# Mutating a minibinder against a Clostridium helix-turn-helix protein

The target is a helix-turn-helix domain-containing protein from Clostridium.

Target sequence: MSRKSKVSTEIKVQAVEDYLRGIKSLSEISNELNIYKSAISAWVRKYKTFGKEGLLNKGYNISYSAQLKTQ

Starting minibinder: SKLNRQDAELDRLAAEFRDRLRAAGLSKKRVRENLREIKRFIGDMAAEYGFPGDKEFRDMLRKIRAFGDRVIAEAAQ

Modelled complex:
């Protein structure tokens, strides 16, 4: 559980924005942060879907879309 | 480096699933759709585990393989 919170939301947001702006590649971000490229790709997907809130280090509010599906 | 080798393992695993989906006789569109689902799961697992130790990495791969096996089995019906 606690291992997941090592990369702050702010760092994830900056990495995703650098990628989307074409400033850095997934490989560059991966090597800088010591994180798998697949994980960064997941951050990009979540950011595109939910914005900054999709990158929170959470345990409780893991998905708003799952809650919305019941309605 | 270990990070790069493990990233390459994740890429190879995704490619293995792509080949298996194609071998199941799915249309190109269905292969893309099912592979996207598997890649999404791989990314979610990688984000969840971070950069783990060797035991945790093997556990992550086991879960990814189980998920991909289920996706292919359902798509092949």
């Amino acid at each position: 559980m606690s291992r997941k919170s090592k990369v702050s939301t702010e760092i994830k947001v900056q990495a995703v924005e650098d990628y989307l702006r074409g400033i850095k590649s997934l490989s560059e971000i991966s090597n800088e942060l010591n994180i798998y490229k697949s994980a960064i790709s997941a951050w990009v997907r979540k950011y595109k879907t939910f914005g900054k809130e999709g990158l929170l280090n959470k345990g409780y509010n893991i998905s708003y879309s799952a809650q919305l599906k019941t309605q | 480096s270990k990070l790069n080798r493990q990233d390459a393992e994740l890429d190879r695993l995704a490619a293995e699933f792509r080949d298996r989906l194609r071998a199941a006789g799915l249309s190109k569109k269905r292969v893309r759709e099912n592979l996207r689902e598997i890649k999404r799961f791989i990314g979610d697992m990688a984000a969840e585990y971070g950069f783990p130790g060797d035991k945790e990495f093997r556990d992550m791969l086991r879960k990814i393989r189980a998920f991909g096996d289920r996706v292919i089995a359902e798509a092949a019906q």

All structures and binding outcomes here are computed predictions, not measurements.

## The helical face

The first variant combines Leu3Arg, Glu48Thr and Tyr49Leu. Binder Leu3, in helix 1, rests on the target loop Asn34, Ile35 and Tyr36, while the two helix 2 residues make no steady contact. The variant is predicted to bind far more weakly than the starting design, which remains the baseline. Arg3 keeps the packing and adds hydrogen bonds to target Ser30, Asn31 and Asn34, so the contacts do not explain the loss.

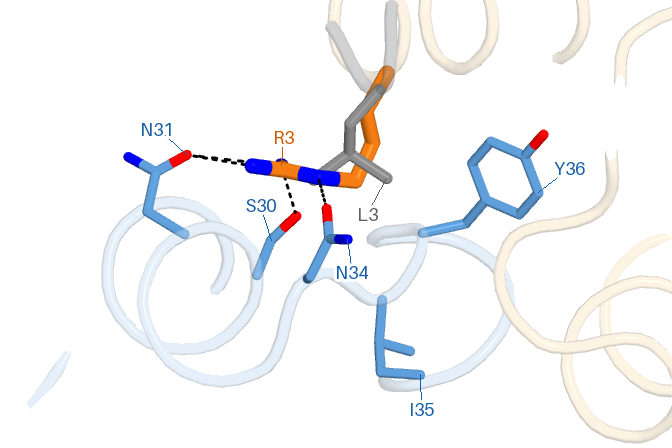
Leu3Arg beside target Ser30, Asn31 and Asn34 to Tyr36, with the old side chain gray, the new one orange and target residues blue. The close-ups each come from a single predicted structure, whose polar contacts are dashed; a bond that most other predictions lack is treated as absent in the text.

Asp44Asn, Glu48Lys and Tyr49Glu all alter helix 2, where Asp44 forms salt bridges with target Arg45 and Lys46. Together they are predicted to destabilize the complex severely. No reliable binding mode emerges. Asparagine resembles aspartate in shape but lacks its charge, a plausible cost beside two basic residues.

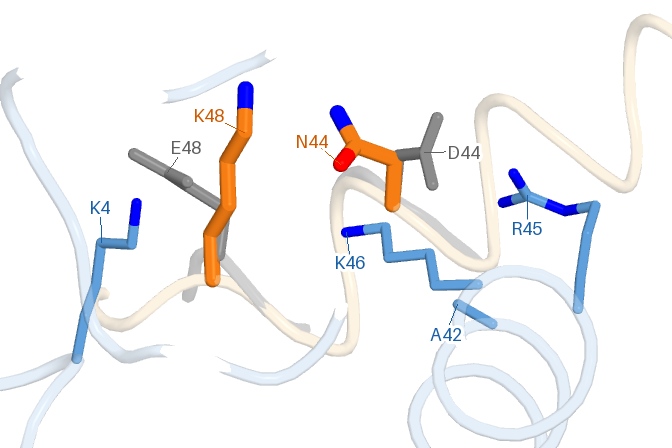
Asp44Asn and Glu48Lys, overlaid on the earlier pose, with target Lys4, Ala42, Arg45 and Lys46.

Arg40Phe replaces a helix 2 residue lying against target Arg45, positive beside positive, and Ala66Arg changes a noncontacting site in helix 3. The pair is predicted to bind more weakly. Phe40 still leans on Arg45 and Arg66 finds no steady partner, so removing the repulsion is apparently not enough here.

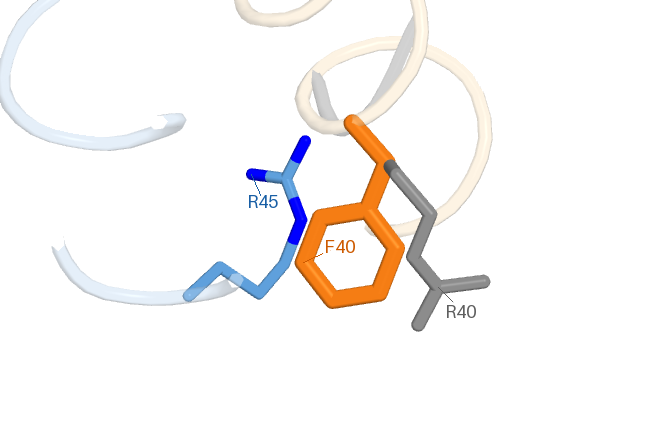
Arg40Phe at target Arg45, with the old binder overlaid on the new pose.

Leu10Phe, Ala47Leu and Glu48Met come next. Binder Leu10 touches target Tyr36, and Ala47 touches target Ala39. This combination is predicted to destabilize the complex. Yet Phe10 also reaches target Ser38, Leu47 adds Ala42 and Trp43, and binder Asp7 gains hydrogen bonds to Ser38. More contact need not mean a better fit.

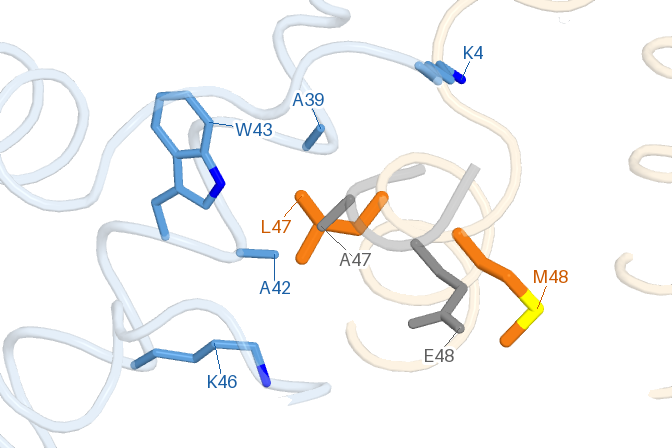
Ala47Leu and Glu48Met with target Lys4, Ala39, Ala42, Trp43 and Lys46.

Leu3Met changes the residue on the target loop, while Met60Phe, in helix 3, enlarges one that grazes target Tyr36. Much weaker binding is predicted. The binder has no dependable placement, and the cost cannot be assigned to either mutation.

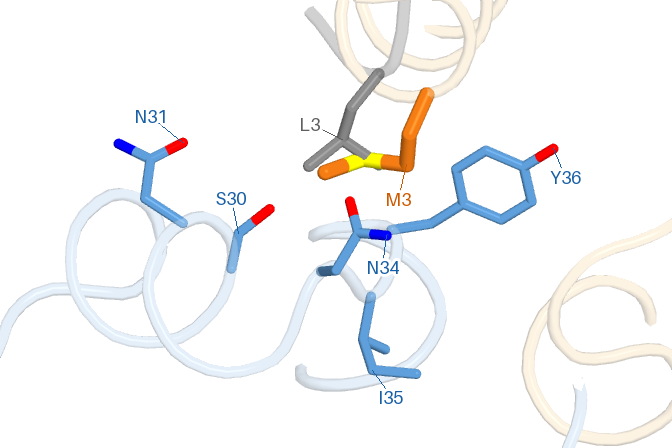
Leu3Met near target Ser30, Asn31 and Asn34 to Tyr36.

Ile42Ser joins Asp44Asn in helix 2, where Ile42 only brushes target Ser38 and Asp44 pairs with the two basic residues. The variant is predicted to destabilize the complex greatly. Its placement is again uncertain. The recurrence points toward the lost charge at 44, though trading isoleucine for serine could also loosen the binder's core.

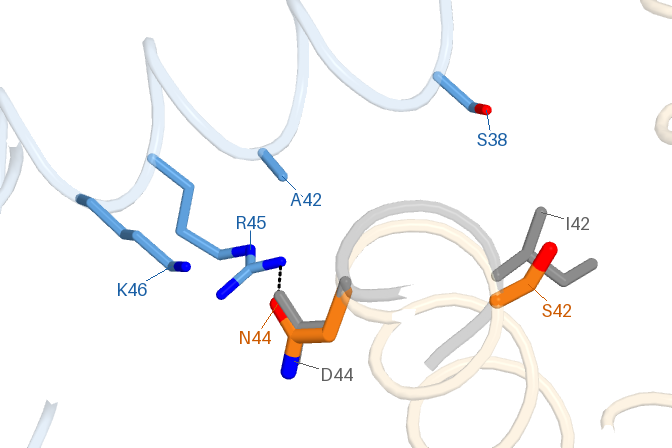
Asp44Asn and Ile42Ser with target Ser38, Ala42, Arg45 and Lys46.

## Around target Tyr36 and Ser38

Asp7Gln is paired with Lys39Arg. In helix 1, Asp7 lies against target Tyr36 and Lys37 and hydrogen-bonds to the Lys37 backbone. Lys39, in helix 2, has no steady partner. The variant is predicted to bind more tightly and becomes the baseline. Gln7 gives up Tyr36 but keeps Lys37, and it bonds to both the backbone and side chain of Ser38. Arg39 makes no steady contact, so the likelier contributor is glutamine, whose longer amide side chain can both donate and accept hydrogen bonds.

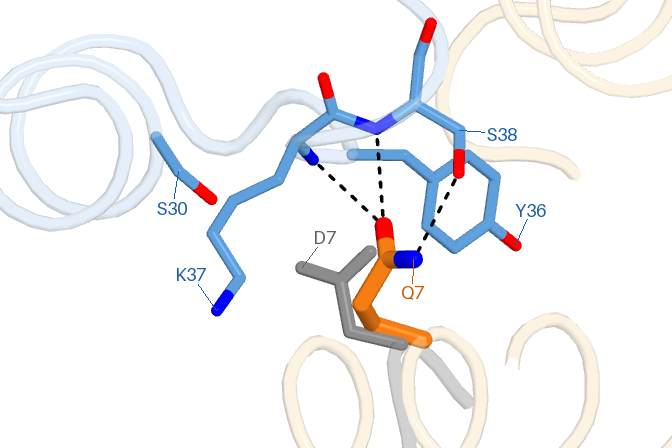
Asp7Gln with target Ser30, Tyr36, Lys37 and Ser38.

Gly50Val and Phe51His alter the binder's loop, and Phe57Trp alters helix 3. All three original residues touch target Tyr36, Gly50 only faintly, and Phe51 also meets Asn34. Predicted binding is about unchanged, and the baseline stays. The binder shifts, with Val50 meeting target Ser5, His51 bonding to Asn34 and Trp57 remaining on Tyr36. Binder Glu48 gains a salt bridge to target Lys4, but Leu10 and Met60 leave Tyr36, so gains and losses may cancel.

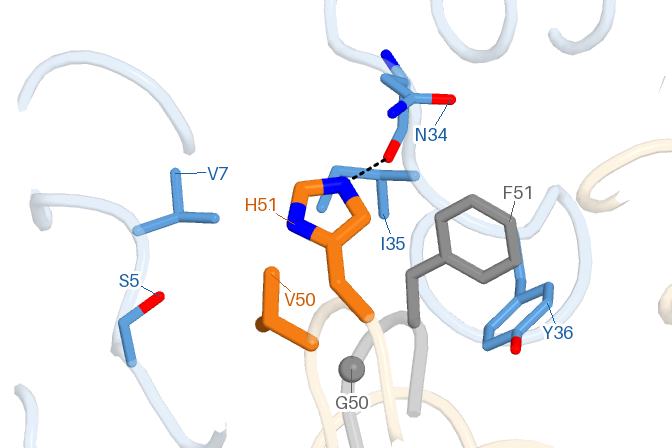
Phe51His and Gly50Val with target Ser5, Val7 and Asn34 to Tyr36.

Gln6Met, Arg40Trp and Ala47Trp follow. Gln6, in helix 1, both presses on and hydrogen-bonds to target Tyr36, while Arg40 meets target Arg45 and Ala47 meets Ala39. The set is predicted to bind far more weakly. No trustworthy pose is found. Methionine cannot replace the amide's bond, and two tryptophans may crowd the interface.

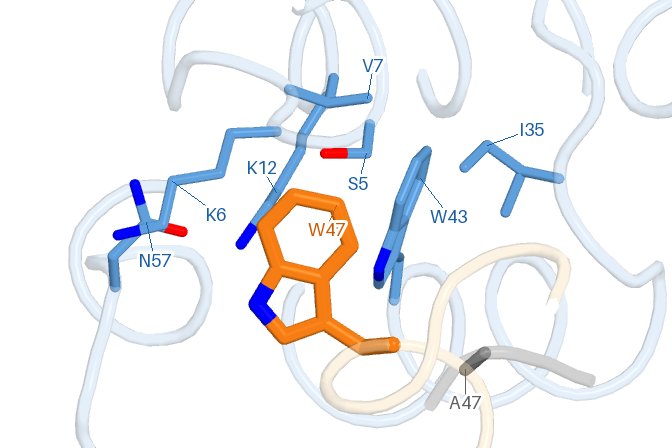
Ala47Trp with target residues including Lys12, Ile35 and Trp43.

## Facing target Arg45 and Lys46

Arg40Ser and Asp44Ala remove both the like-charge contact with target Arg45 and the salt bridges to Arg45 and Lys46. A large destabilization of the complex is predicted. Ser40 only skims Arg45, and Ala44 hardly reaches target Ala42. Any relief from repulsion seems outweighed by the lost contacts.

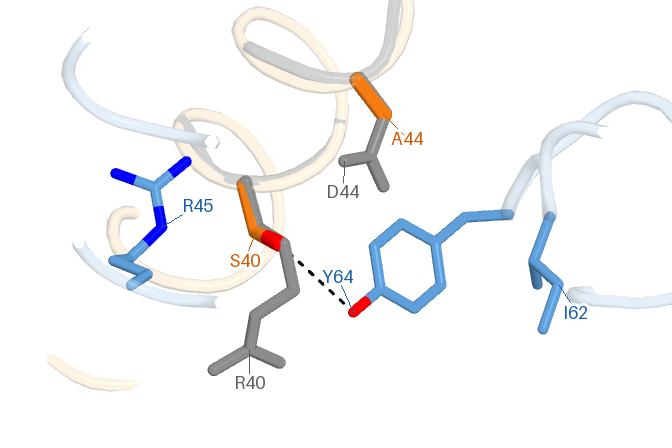
Asp44Ala and Arg40Ser with target Arg45, Ile62 and Tyr64, the old binder overlaid on the new pose.

Arg40Asn and Ala47Asp change the residues lying on target Arg45 and Ala39, respectively. They are predicted to stabilize the complex, and both enter the baseline. Asn40 stays against Arg45 and hydrogen-bonds to it through side chain and backbone. Asp47 keeps Ala39, forms salt bridges with target Lys12 and Lys46, and bonds to Trp43. Both appear to complement this positively charged surface.

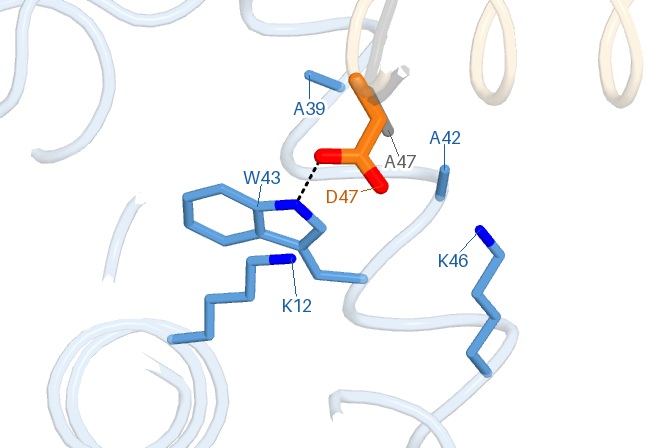
Ala47Asp with target Lys12, Ala39, Ala42, Trp43 and Lys46.

Asp44Glu and Glu48Asp preserve charge but change reach. Asp44 bridges target Arg45 and Lys46, whereas Glu48 just grazes target Lys6. This variant is predicted to bind more weakly. Glu44 pairs only with Lys46, and Asp48 brushes Lys4. Binder Asn40 loses its backbone bond to Arg45, and Asp47 leaves Ala39. The extra methylene at 44 probably misplaces the carboxylate.

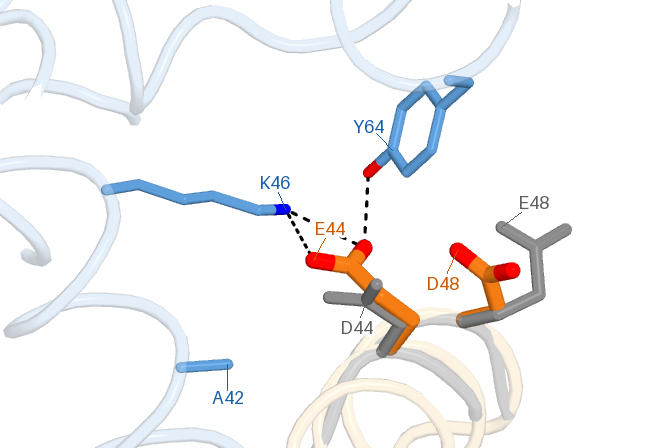
Asp44Glu and Glu48Asp with target Ala42, Lys46 and Tyr64, the old binder overlaid on the new pose.

## The target loop and its neighboring helix

Leu3Phe enlarges the residue on the target loop, and Ala46Val enlarges a helix 2 residue nestled against target Tyr36, Ser38 and Ala39. The complex is predicted to be strongly destabilized. Both keep their partners, but the binder moves, separating Gln7 from target Ser38 and Asp47 from Ala39. Added bulk may be forcing these distant contacts apart.

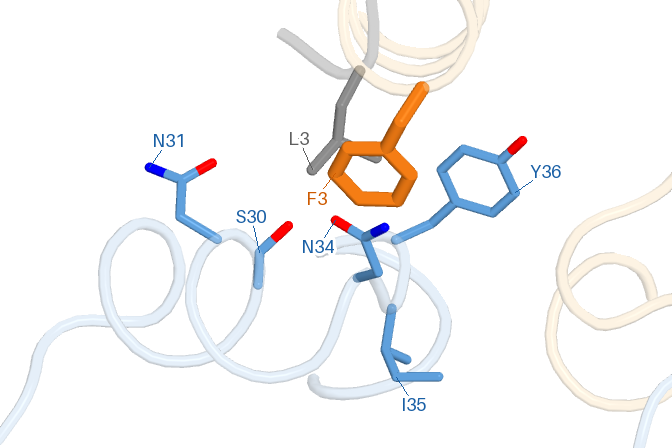
Leu3Phe with target Ser30, Asn31 and Asn34 to Tyr36.

Asp47Ala accompanies Phe51His. Asp47 engages target Lys12, Ala39, Trp43 and Lys46, and Phe51 covers Asn34 and Tyr36. The result is predicted to bind much more weakly. Ala47 retains only Ala39, while His51 bonds to Asn34 but leaves Tyr36. Because His51 appeared earlier in a neutral variant, losing the aspartate is the likelier cause.

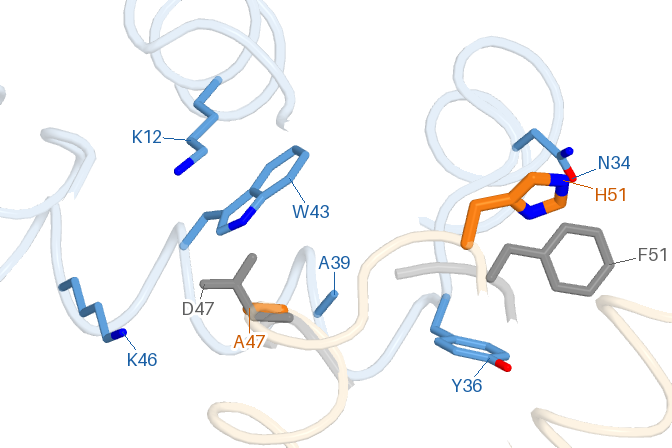
Asp47Ala and Phe51His with target Lys12, Asn34, Tyr36, Ala39, Trp43 and Lys46.

Leu10Val shortens a side chain resting on target Tyr36, while Asp44Glu lengthens the partner of Arg45 and Lys46. They are predicted to destabilize the complex sharply. Val10 loses Tyr36 and scarcely reaches Ser38, and Glu44 again pairs with Lys46 alone. Binder Arg39 gains a backbone bond to Arg45, but Asn40 loses its backbone bond and packing there, and Asp47 leaves Ala39. The drop exceeds that of the earlier Glu44 variant, suggesting that Leu10 matters too.

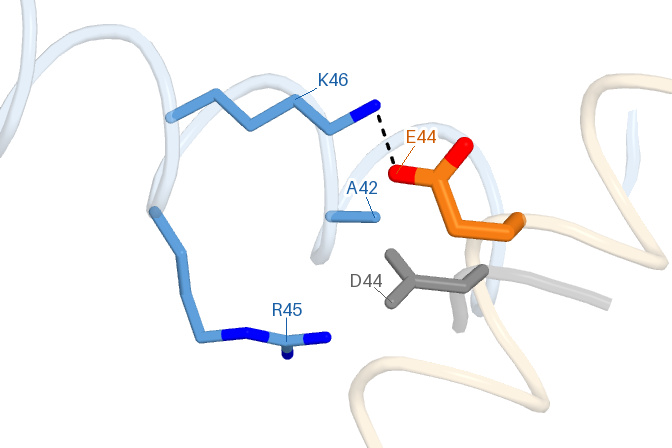
Asp44Glu with target Ala42, Arg45 and Lys46.

Asp44Trp replaces the same salt-bridging residue, and Met60Trp replaces one now lying on target Tyr36. Far weaker binding is predicted. The binder cannot be placed with confidence, which is consistent with lost charge pairing, crowding by the large rings, or both.

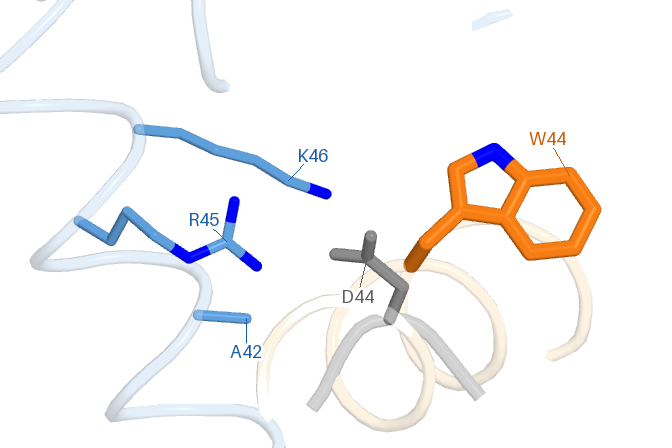
Asp44Trp, overlaid on the earlier pose, with target Ala42, Arg45 and Lys46.

Leu3Lys, Gly43Asp and Phe51Ile span both helices 1 and 2 and the binder's loop. Leu3 sits on the target loop, Gly43 lightly touches target Ser38, Ala39 and Ala42, and Phe51 covers Asn34 and Tyr36. The variant is predicted to bind more tightly and becomes the baseline. Lys3 bonds to target Ser30 and Asn31, Asp43 bonds to Ser38 and rests on Ala42, and both Lys3 and Ile51 lie against Asn34 and Ile35. These contacts seem to outweigh the loss of Asn40's bonds to Arg45 and Asp44's bridge to Lys46. Arg3 made similar bonds in a variant that fared poorly, so Lys3 cannot be credited alone.

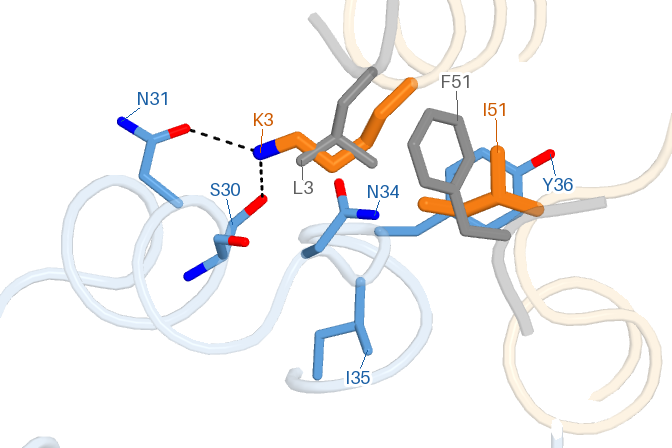
Leu3Lys and Phe51Ile with target Ser30, Asn31 and Asn34 to Tyr36.

## The whole interface

The best design carries Leu3Lys, Asp7Gln, Lys39Arg, Arg40Asn, Gly43Asp, Ala47Asp and Phe51Ile. It is predicted to bind far more tightly than the starting design, with a confidently modelled interface.

Final sequence: SKKNRQQAELDRLAAEFRDRLRAAGLSKKRVRENLREIRNFIDDMADEYGIPGDKEFRDMLRKIRAFGDRVIAEAAQ

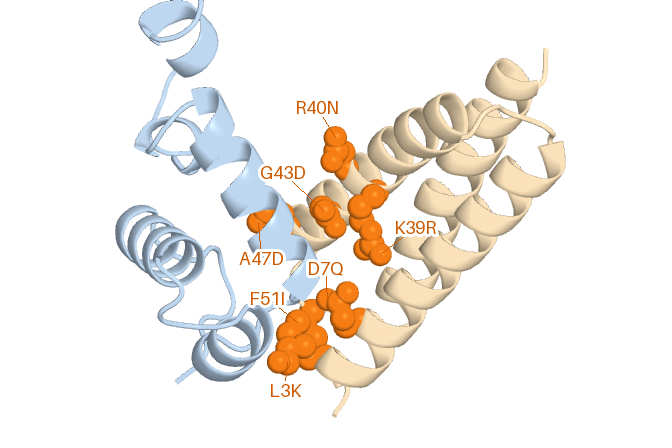
The final complex, with the target pale blue, the binder pale orange and the changed side chains as orange spheres.

The predictions favor short acidic side chains facing the target's basic patch, with binder Asp44 pairing with Arg45 and Asp47 with Lys46 and Trp43. Beside them, neutral Asn40 rests on Arg45. Target Ser38 attracts hydrogen-bonding partners, here binder Gln7, Arg39 and Asp43. Target Tyr36 is surrounded by binder Gln6, Leu10, Ala46, Pro52 and Met60, a mostly nonpolar cradle with one amide bond partner. At the edge, binder Lys3 and Ile51 cover target Asn34 and Ile35, with the lysine also bonding to Ser30 and Asn31.

The predictions disfavor neutralizing or lengthening Asp44, removing the charge of Asp47, resizing Leu10, enlarging Ala46, and placing aromatic rings at binder positions 3, 40, 44, 47 or 60. Because every variant combines mutations, these preferences are inferences, best supported where a pattern recurs, as it does at Asp44.